Researcher: The target is a phage head-tail connector protein from Virgibacillus: MEVTEVKNILNNQNIDEGYLSTAIPLFIDYANNYCNQSYEANELPGGVKVFVAKACEYNMQKVGLKSFRMGEVSYSYETDFPKTLKDYLKPYRRVGFN

The starting antibody Fv is: VH: QVQLQESGAEVMKPGASVKISCKATGYTFARYDIEWMKQRPGGGLEYIGEIITHVSLTYYNEKFKGKATFTADTSSNTAYMQLSSLTSEDSAVYYCARSFSLADYWGQGTTLTVSS VL: DIELTQSPATLSVTPGDSVSLSCRASQSITDYLHWYQQKSHEPPRLLIKYVSRLMSGIPSRFSGSGSGTDFTLSINSVETEDFGMYFCGQSLLLPSTFGGGTKLEIK

Predicted complex (target, then binder):
Amino acid sequence: MEVTEVKNILNNQNIDEGYLSTAIPLFIDYANNYCNQSYEANELPGGVKVFVAKACEYNMQKVGLKSFRMGEVSYSYETDFPKTLKDYLKPYRRVGFN
Amino acid sequence: QVQLQESGAEVMKPGASVKISCKATGYTFARYDIEWMKQRPGGGLEYIGEIITHVSLTYYNEKFKGKATFTADTSSNTAYMQLSSLTSEDSAVYYCARSFSLADYWGQGTTLTVSS
Amino acid sequence: DIELTQSPATLSVTPGDSVSLSCRASQSITDYLHWYQQKSHEPPRLLIKYVSRLMSGIPSRFSGSGSGTDFTLSINSVETEDFGMYFCGQSLLLPSTFGGGTKLEIK
């Protein structure tokens, strides 16, 4: 999933690309873990793509920039999302065998 | 096997509306999107838009906004496209396709003829 | 919208010939380029996804290459079943778009 795809889904060209480059892989991993799936980053179903895009937006709005170090900028990432966001992932969930 | 079965050919008058169905079998319907495409005589393919079936979230190509409307019924594993205010420009073959980031399996096509 | 330009429009060959079909994008689509085959009176069939990934059941004489804006479908030793239309399609940005097609026909 590319930065340009997230901006297109959200209809927002103003989102920091450095942020998205870090956030997108993290929220793909969140979605895969939540669903017990191994979807590849460039081959995601539409509901997972929308989840990742909205998760990027939600995280930016809720937590923003959490910390600064001397000469560095860092982002904090949400690990618990509202039910309305997680509902996008619902049909992709499968039962583990462990 | 993955199969998409579209409704039969339609002959319509200008100004009418038509609803094309796309019944999916052989896979978990709610886990895939449905894309819709138009193909005129001469062979060019146009993407009309898509629906995320489990939440009924739609995207329409700007060219088809107001022309096409998508719905999906997850209880019958069927997607629908309605075309409104038909003109001769709407005469084409219409395909539905299963999508997982890209269209992989296509229906057989529905031929629409709009004639006065 | 991302425009895909295919060339040539028509390619006339004898079975056994090797051919290359070109698809050019109006802007970089990275590797989000797919190839479809359409035989007469049939729906399109996905041959290759993401430039070079052959779909199951597609003969190994088909291959794809390229990146960014320039992409090629190659058919090594064309067979009679290969004649028909070939489309490229991109899936990076909405709306998805298709090339105008290349007709592969018998000489």

Modeller: All structures and mutation effects here come from computational predictions, not measurements.

Researcher: Numbering each chain sequentially, with H: for heavy, L: for light and target residues unprefixed, what does H:D33W in CDR-H1 do?

Modeller: It is predicted to bind much more weakly. The aspartate hydrogen-bonds to the G46 backbone, whereas with tryptophan the antibody cannot be placed reliably. The indole is probably too bulky here, and the starting design remains our template.

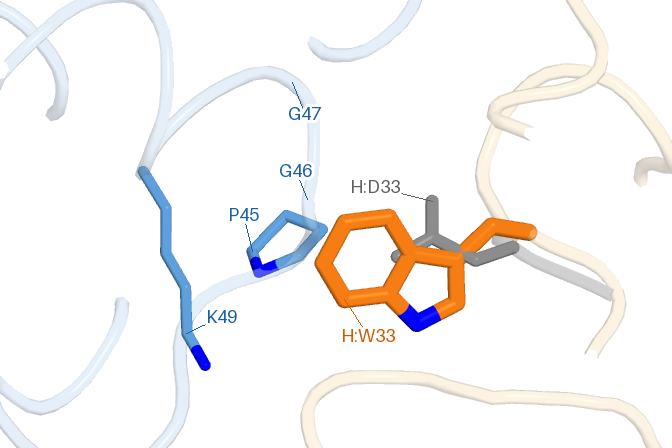
H:D33W overlaid on the earlier pose, with the old side chain gray, the new one orange, and target residues including G46 and G47 blue. Each close-up shows one of several predicted models, with close polar atoms joined by dashes; the discussion ignores those that don't recur across predictions.

Researcher: What about H:L57Y in CDR-H2?

Modeller: Predicted affinity rises sharply. Leucine rests against V50, while tyrosine reaches both V50 and Y88, suggesting that the ring covers this hydrophobic patch better. H:H54 also gains packing against Y88 and H:F100 a backbone hydrogen bond with G46, though the bonds from H:D33 to G46 and H:S101 to K49 disappear. This becomes the template.

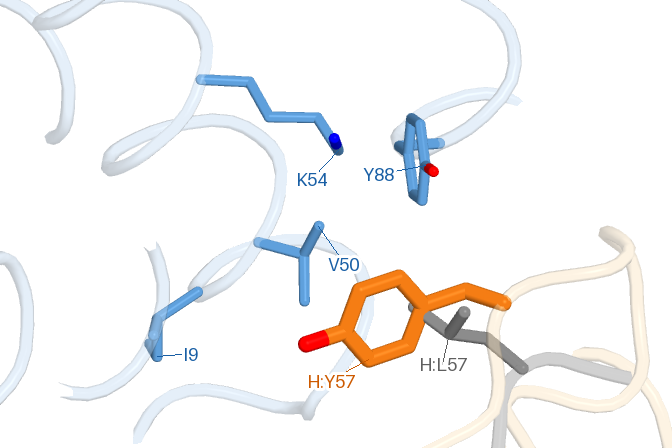
H:L57Y with V50 and Y88.

Researcher: And H:D33E, back in CDR-H1?

Modeller: This design is predicted to bind more tightly, so we keep it. The template's aspartate only grazes G46 and G47. Glutamate packs against G46 and restores the hydrogen bond to its backbone, probably because the extra methylene adds reach with little bulk. H:A30 now meets P91, H:S101 trades E43 packing for a bond to the L44 backbone, and H:F100 loses its G46 bond.

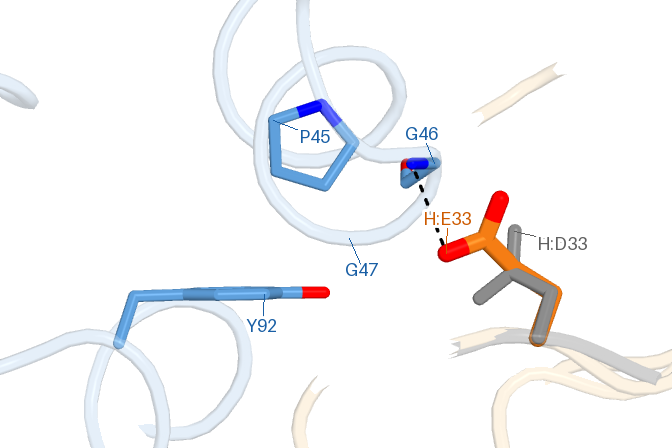
H:D33E with P45, G46 and G47.

Researcher: How does L:Y32W in CDR-L1 fare?

Modeller: It is predicted to diminish binding greatly. Tyrosine lies against E2 and E5 and hydrogen-bonds to E5, but tryptophan leaves no trustworthy binding arrangement. Its wider, rigid ring may be unable to present a hydrogen-bond donor in the same place.

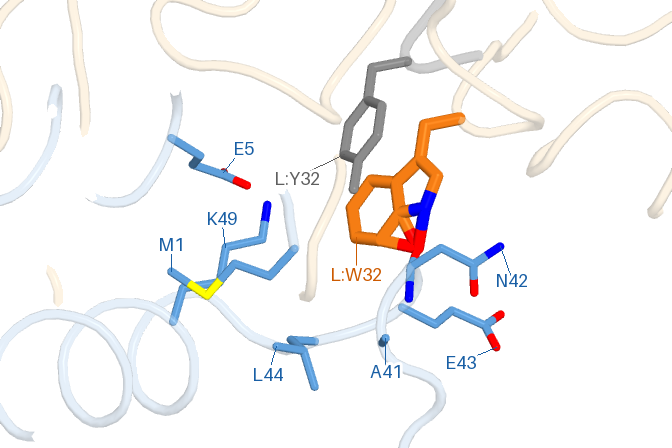
L:Y32W with E5, N42 and E43.

Researcher: What happens with L:Y50N in CDR-L2?

Modeller: Predicted affinity is about the same, and the template stays. Tyrosine packs against E43 and bonds to the N42 backbone, while asparagine merely brushes N42. L:Y32 also exchanges its E5 contacts for packing against N42. The L:Y50 contacts seem dispensable.

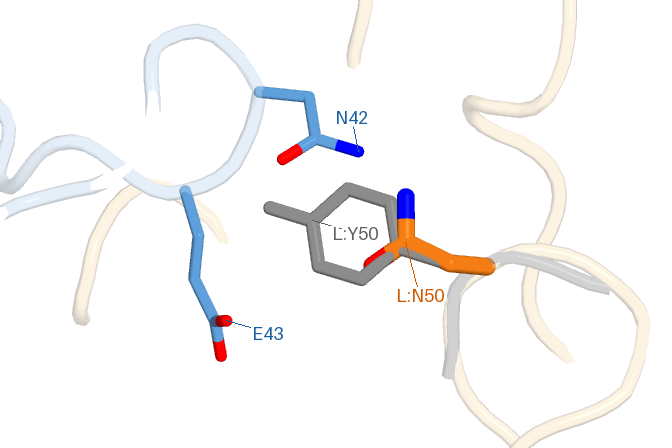
L:Y50N with N42 and E43.

Researcher: And H:S101D in CDR-H3?

Modeller: Predicted affinity falls steeply. Serine hydrogen-bonds to the L44 backbone, and with aspartate no dependable complex emerges. A carboxylate cannot donate a hydrogen bond as the hydroxyl does, and may be too large for the site.

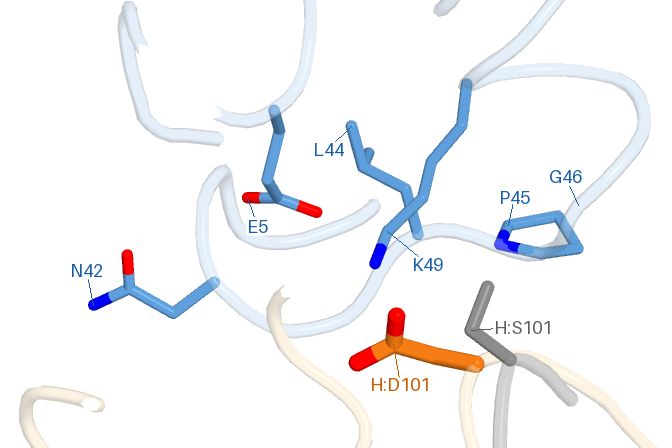
H:S101D overlaid on the earlier pose, with L44, G46 and K49.

Researcher: What does reversing a CDR-H1 charge with H:R31E do?

Modeller: Predicted binding is essentially unchanged, so arginine stays. It bonds to the backbones of P91 and R93 and packs against P91 and Y92. Glutamate only skims P45, P91 and Y92, and H:A30 loses P91 too. The contacts don't explain why these losses cost so little.

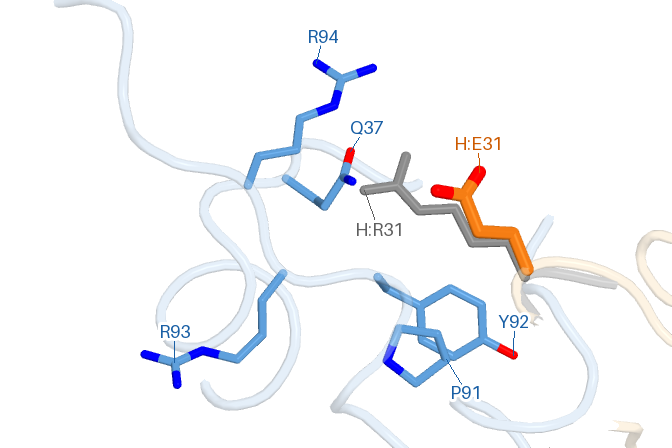
H:R31E with P91, Y92 and R93.

Researcher: How about L:T30W in CDR-L1?

Modeller: That design is predicted to bind far more weakly. Threonine hardly reaches E2, whereas tryptophan packs against it, but L:Y32 loses its packing with E5. The large ring may gain its contact by disturbing a neighbour.

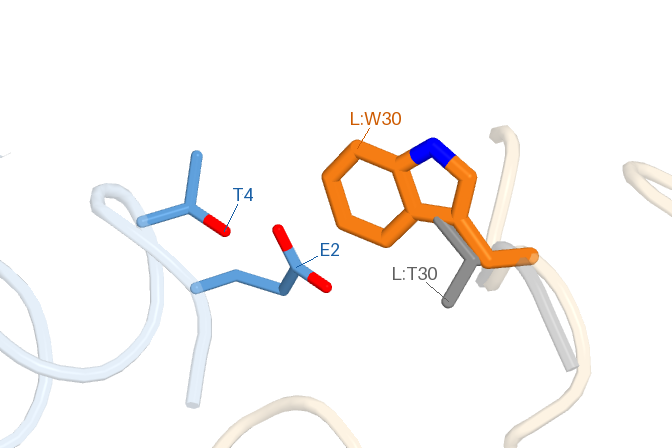
L:T30W with E2 and T4.

Researcher: And an aromatic ring in CDR-H1, H:R31F?

Modeller: Predicted affinity falls. Phenylalanine preserves the packing against P91 and Y92 but lacks arginine's hydrogen bonds, and H:H54 loses its bond to the D87 backbone. Glutamate gives up arginine's bonds without penalty, so the cause may instead be the ring's fit or that change at H:H54.

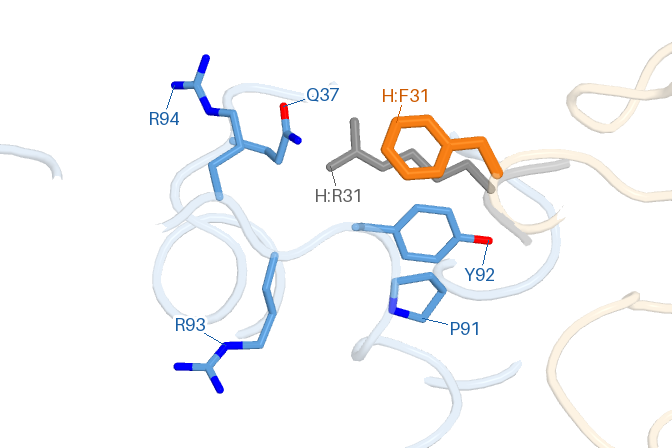
H:R31F with P91, Y92 and R93.

Researcher: What follows from H:F100L in CDR-H3?

Modeller: This mutation is predicted to diminish binding severely. Phenylalanine spans Y39, E43, L44 and P45, while leucine retains only P45. Hydrophobicity alone appears insufficient, and this surface probably needs the breadth of a flat ring.

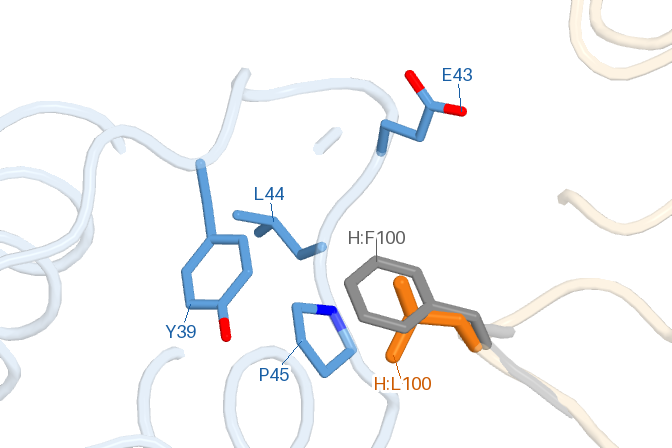
H:F100L with Y39, E43, L44 and P45.

Researcher: And L:R53H in CDR-L2?

Modeller: It is predicted to bind much more weakly. Arginine forms a salt bridge with E43, whereas the shorter, mostly neutral histidine makes no lasting target contact. The antibody shifts and L:Y32 stops packing against E5, suggesting that the bridge helps position the light chain.

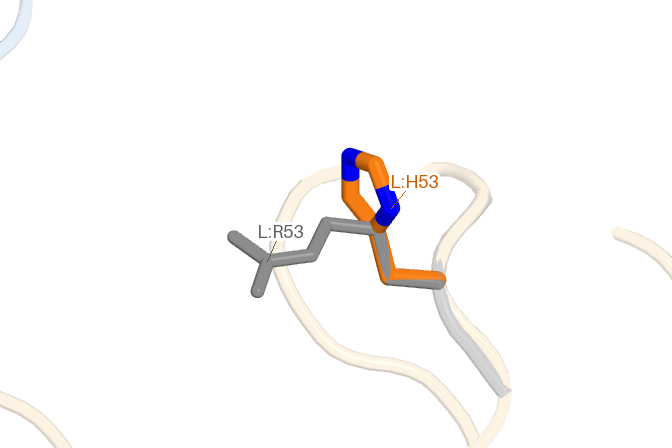
L:R53H, with the old binder overlaid on the new pose.

Researcher: What does L:L93R in CDR-L3 do?

Modeller: Predicted affinity falls a long way. Leucine sits against T4 and N8, which arginine scarcely touches. Although H:S101 gains contacts with E43 and K49, CDR-H2 loses some with D87 and Y88. Leucine's compact packing may help seat the whole antibody.

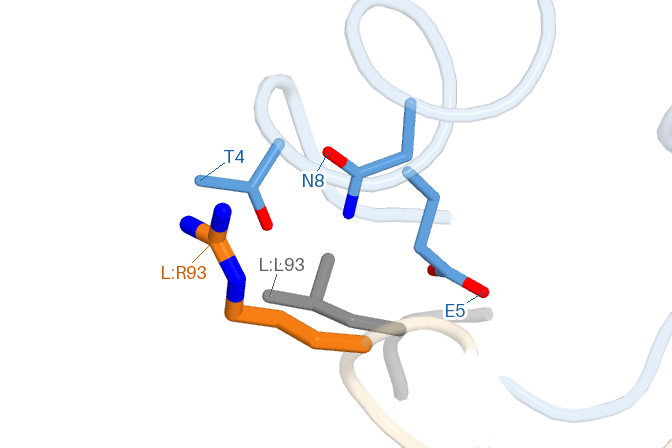
L:L93R with T4, E5 and N8.

Researcher: How about adding a methyl group in CDR-H3, with H:S101T?

Modeller: The design is predicted to bind far more weakly. Threonine packs against E43 and L44 but loses serine's bond to the L44 backbone. H:E33 loses its G46 bond, while H:F100 gains a backbone bond there and leaves E43. The branched side chain probably crowds this loop.

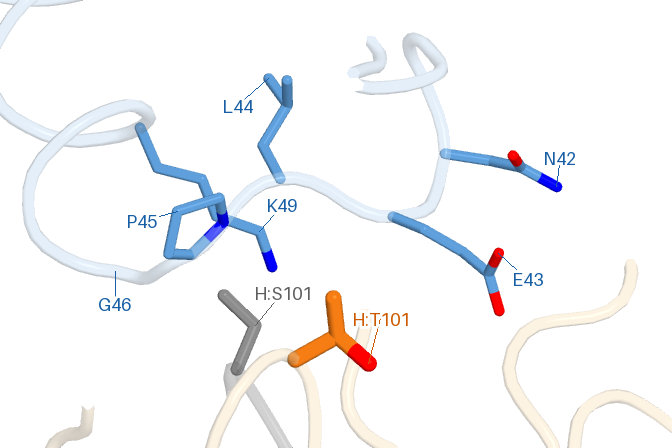
H:S101T with E43, L44 and G46.

Researcher: And L:Y32R in CDR-L1?

Modeller: It is predicted to boost binding, and becomes the template. Where tyrosine packs against E2 and E5 and hydrogen-bonds to E5, arginine forms salt bridges with both, and also packs against and bonds to N42. A flexible cation seems to suit this acidic patch better than either aromatic ring. L:T30 gains packing against E2, while L:Y50 loses its N42 bond.

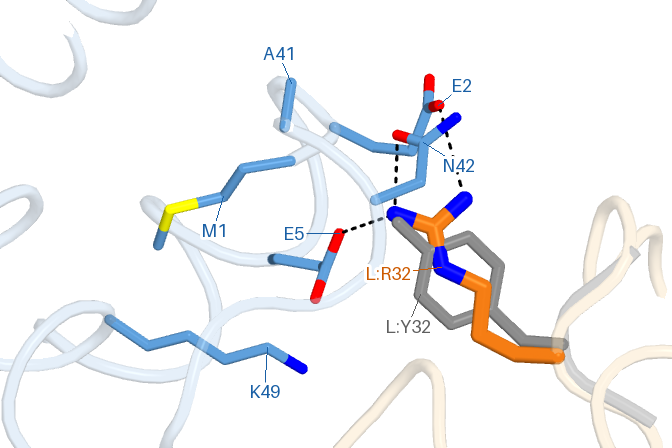
L:Y32R with E2, E5 and N42.

Researcher: What about H:S101K in CDR-H3?

Modeller: Predicted affinity falls sharply. In this template, serine bonds to the L44 and G46 backbones and rests against K49. Lysine instead packs against E43 and forms a salt bridge with it, while H:R31 loses its R93 bond, H:I52 leaves G47 and H:F100 leaves Y39. Together with aspartate and threonine, this suggests a site that needs a small hydroxyl side chain.

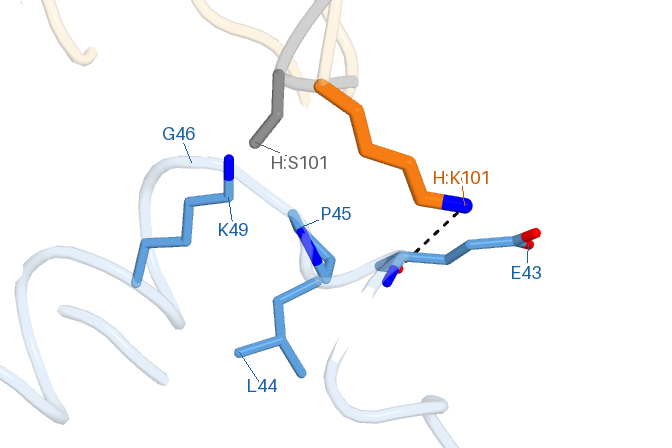
H:S101K with E43, L44, G46 and K49.

Researcher: How does L:Y50N behave on the present template?

Modeller: Again predicted affinity holds about level, and tyrosine stays. Its packing against E43 gives way to asparagine's glancing contact with N42, and L:R32 loses its N42 hydrogen bond. Neither lost interaction appears decisive.

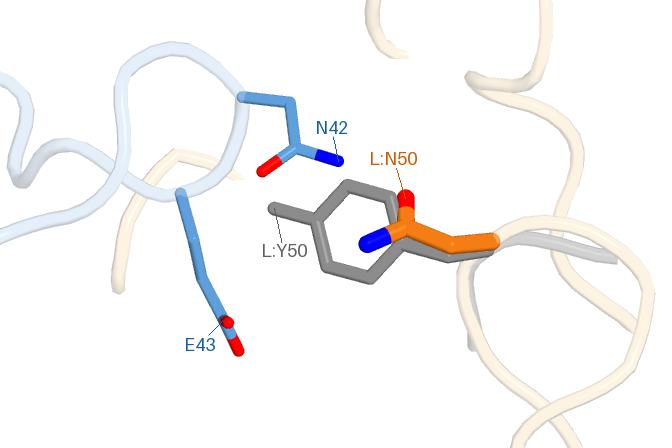
L:Y50N with N42 and E43.

Researcher: And H:A30L in CDR-H1?

Modeller: It makes no appreciable difference to predicted binding, so alanine stays. Both side chains pack against P91, and leucine's extra carbons find no new partner.

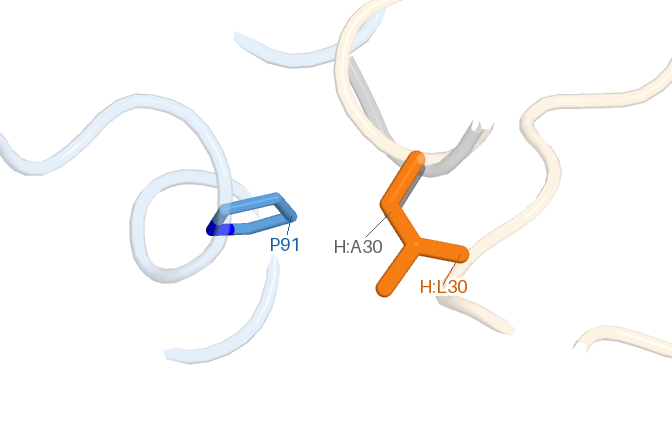
H:A30L with P91.

Researcher: Which design comes out best overall?

Modeller: The one carrying H:L57Y, H:D33E and L:Y32R. It is predicted to bind much more tightly than the start, with a confidently modelled interface: VH: QVQLQESGAEVMKPGASVKISCKATGYTFARYEIEWMKQRPGGGLEYIGEIITHVSYTYYNEKFKGKATFTADTSSNTAYMQLSSLTSEDSAVYYCARSFSLADYWGQGTTLTVSS VL: DIELTQSPATLSVTPGDSVSLSCRASQSITDRLHWYQQKSHEPPRLLIKYVSRLMSGIPSRFSGSGSGTDFTLSINSVETEDFGMYFCGQSLLLPSTFGGGTKLEIK

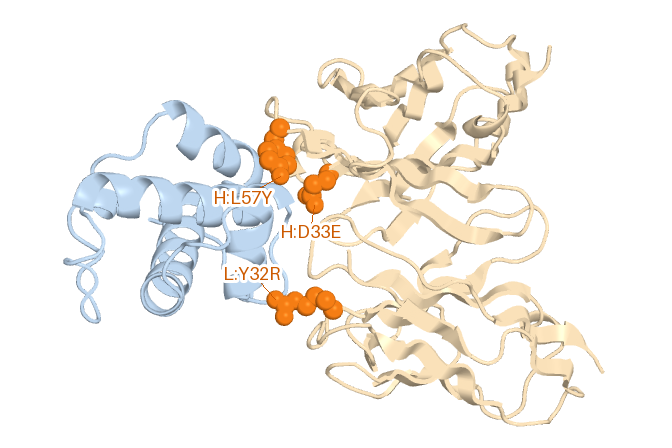
The final complex, with the target pale blue, the binder pale orange and the mutated side chains as orange spheres.

Researcher: What does this target want from a binder?

Modeller: The predictions favor aromatic rings at two places: H:Y57 over V50 and Y88, and H:F100 across Y39, L44 and P45. Leucine serves much less well at either. Along the backbone from L44 to G46, they favor hydrogen-bonding partners of a particular size, glutamate at H:33 and serine at H:101. The target's acidic residues are best met by arginines, L:R32 for E2 and E5 and L:R53 for E43, while L:L93 supplies packing against T4 and N8.

They argue against tryptophan at H:33, L:30 or L:32, phenylalanine at H:31, histidine at L:53, arginine at L:93, and enlarging H:S101 even by a methyl group. There is more freedom for leucine at H:30, glutamate at H:31 or asparagine at L:50, each of which leaves predicted binding about the same.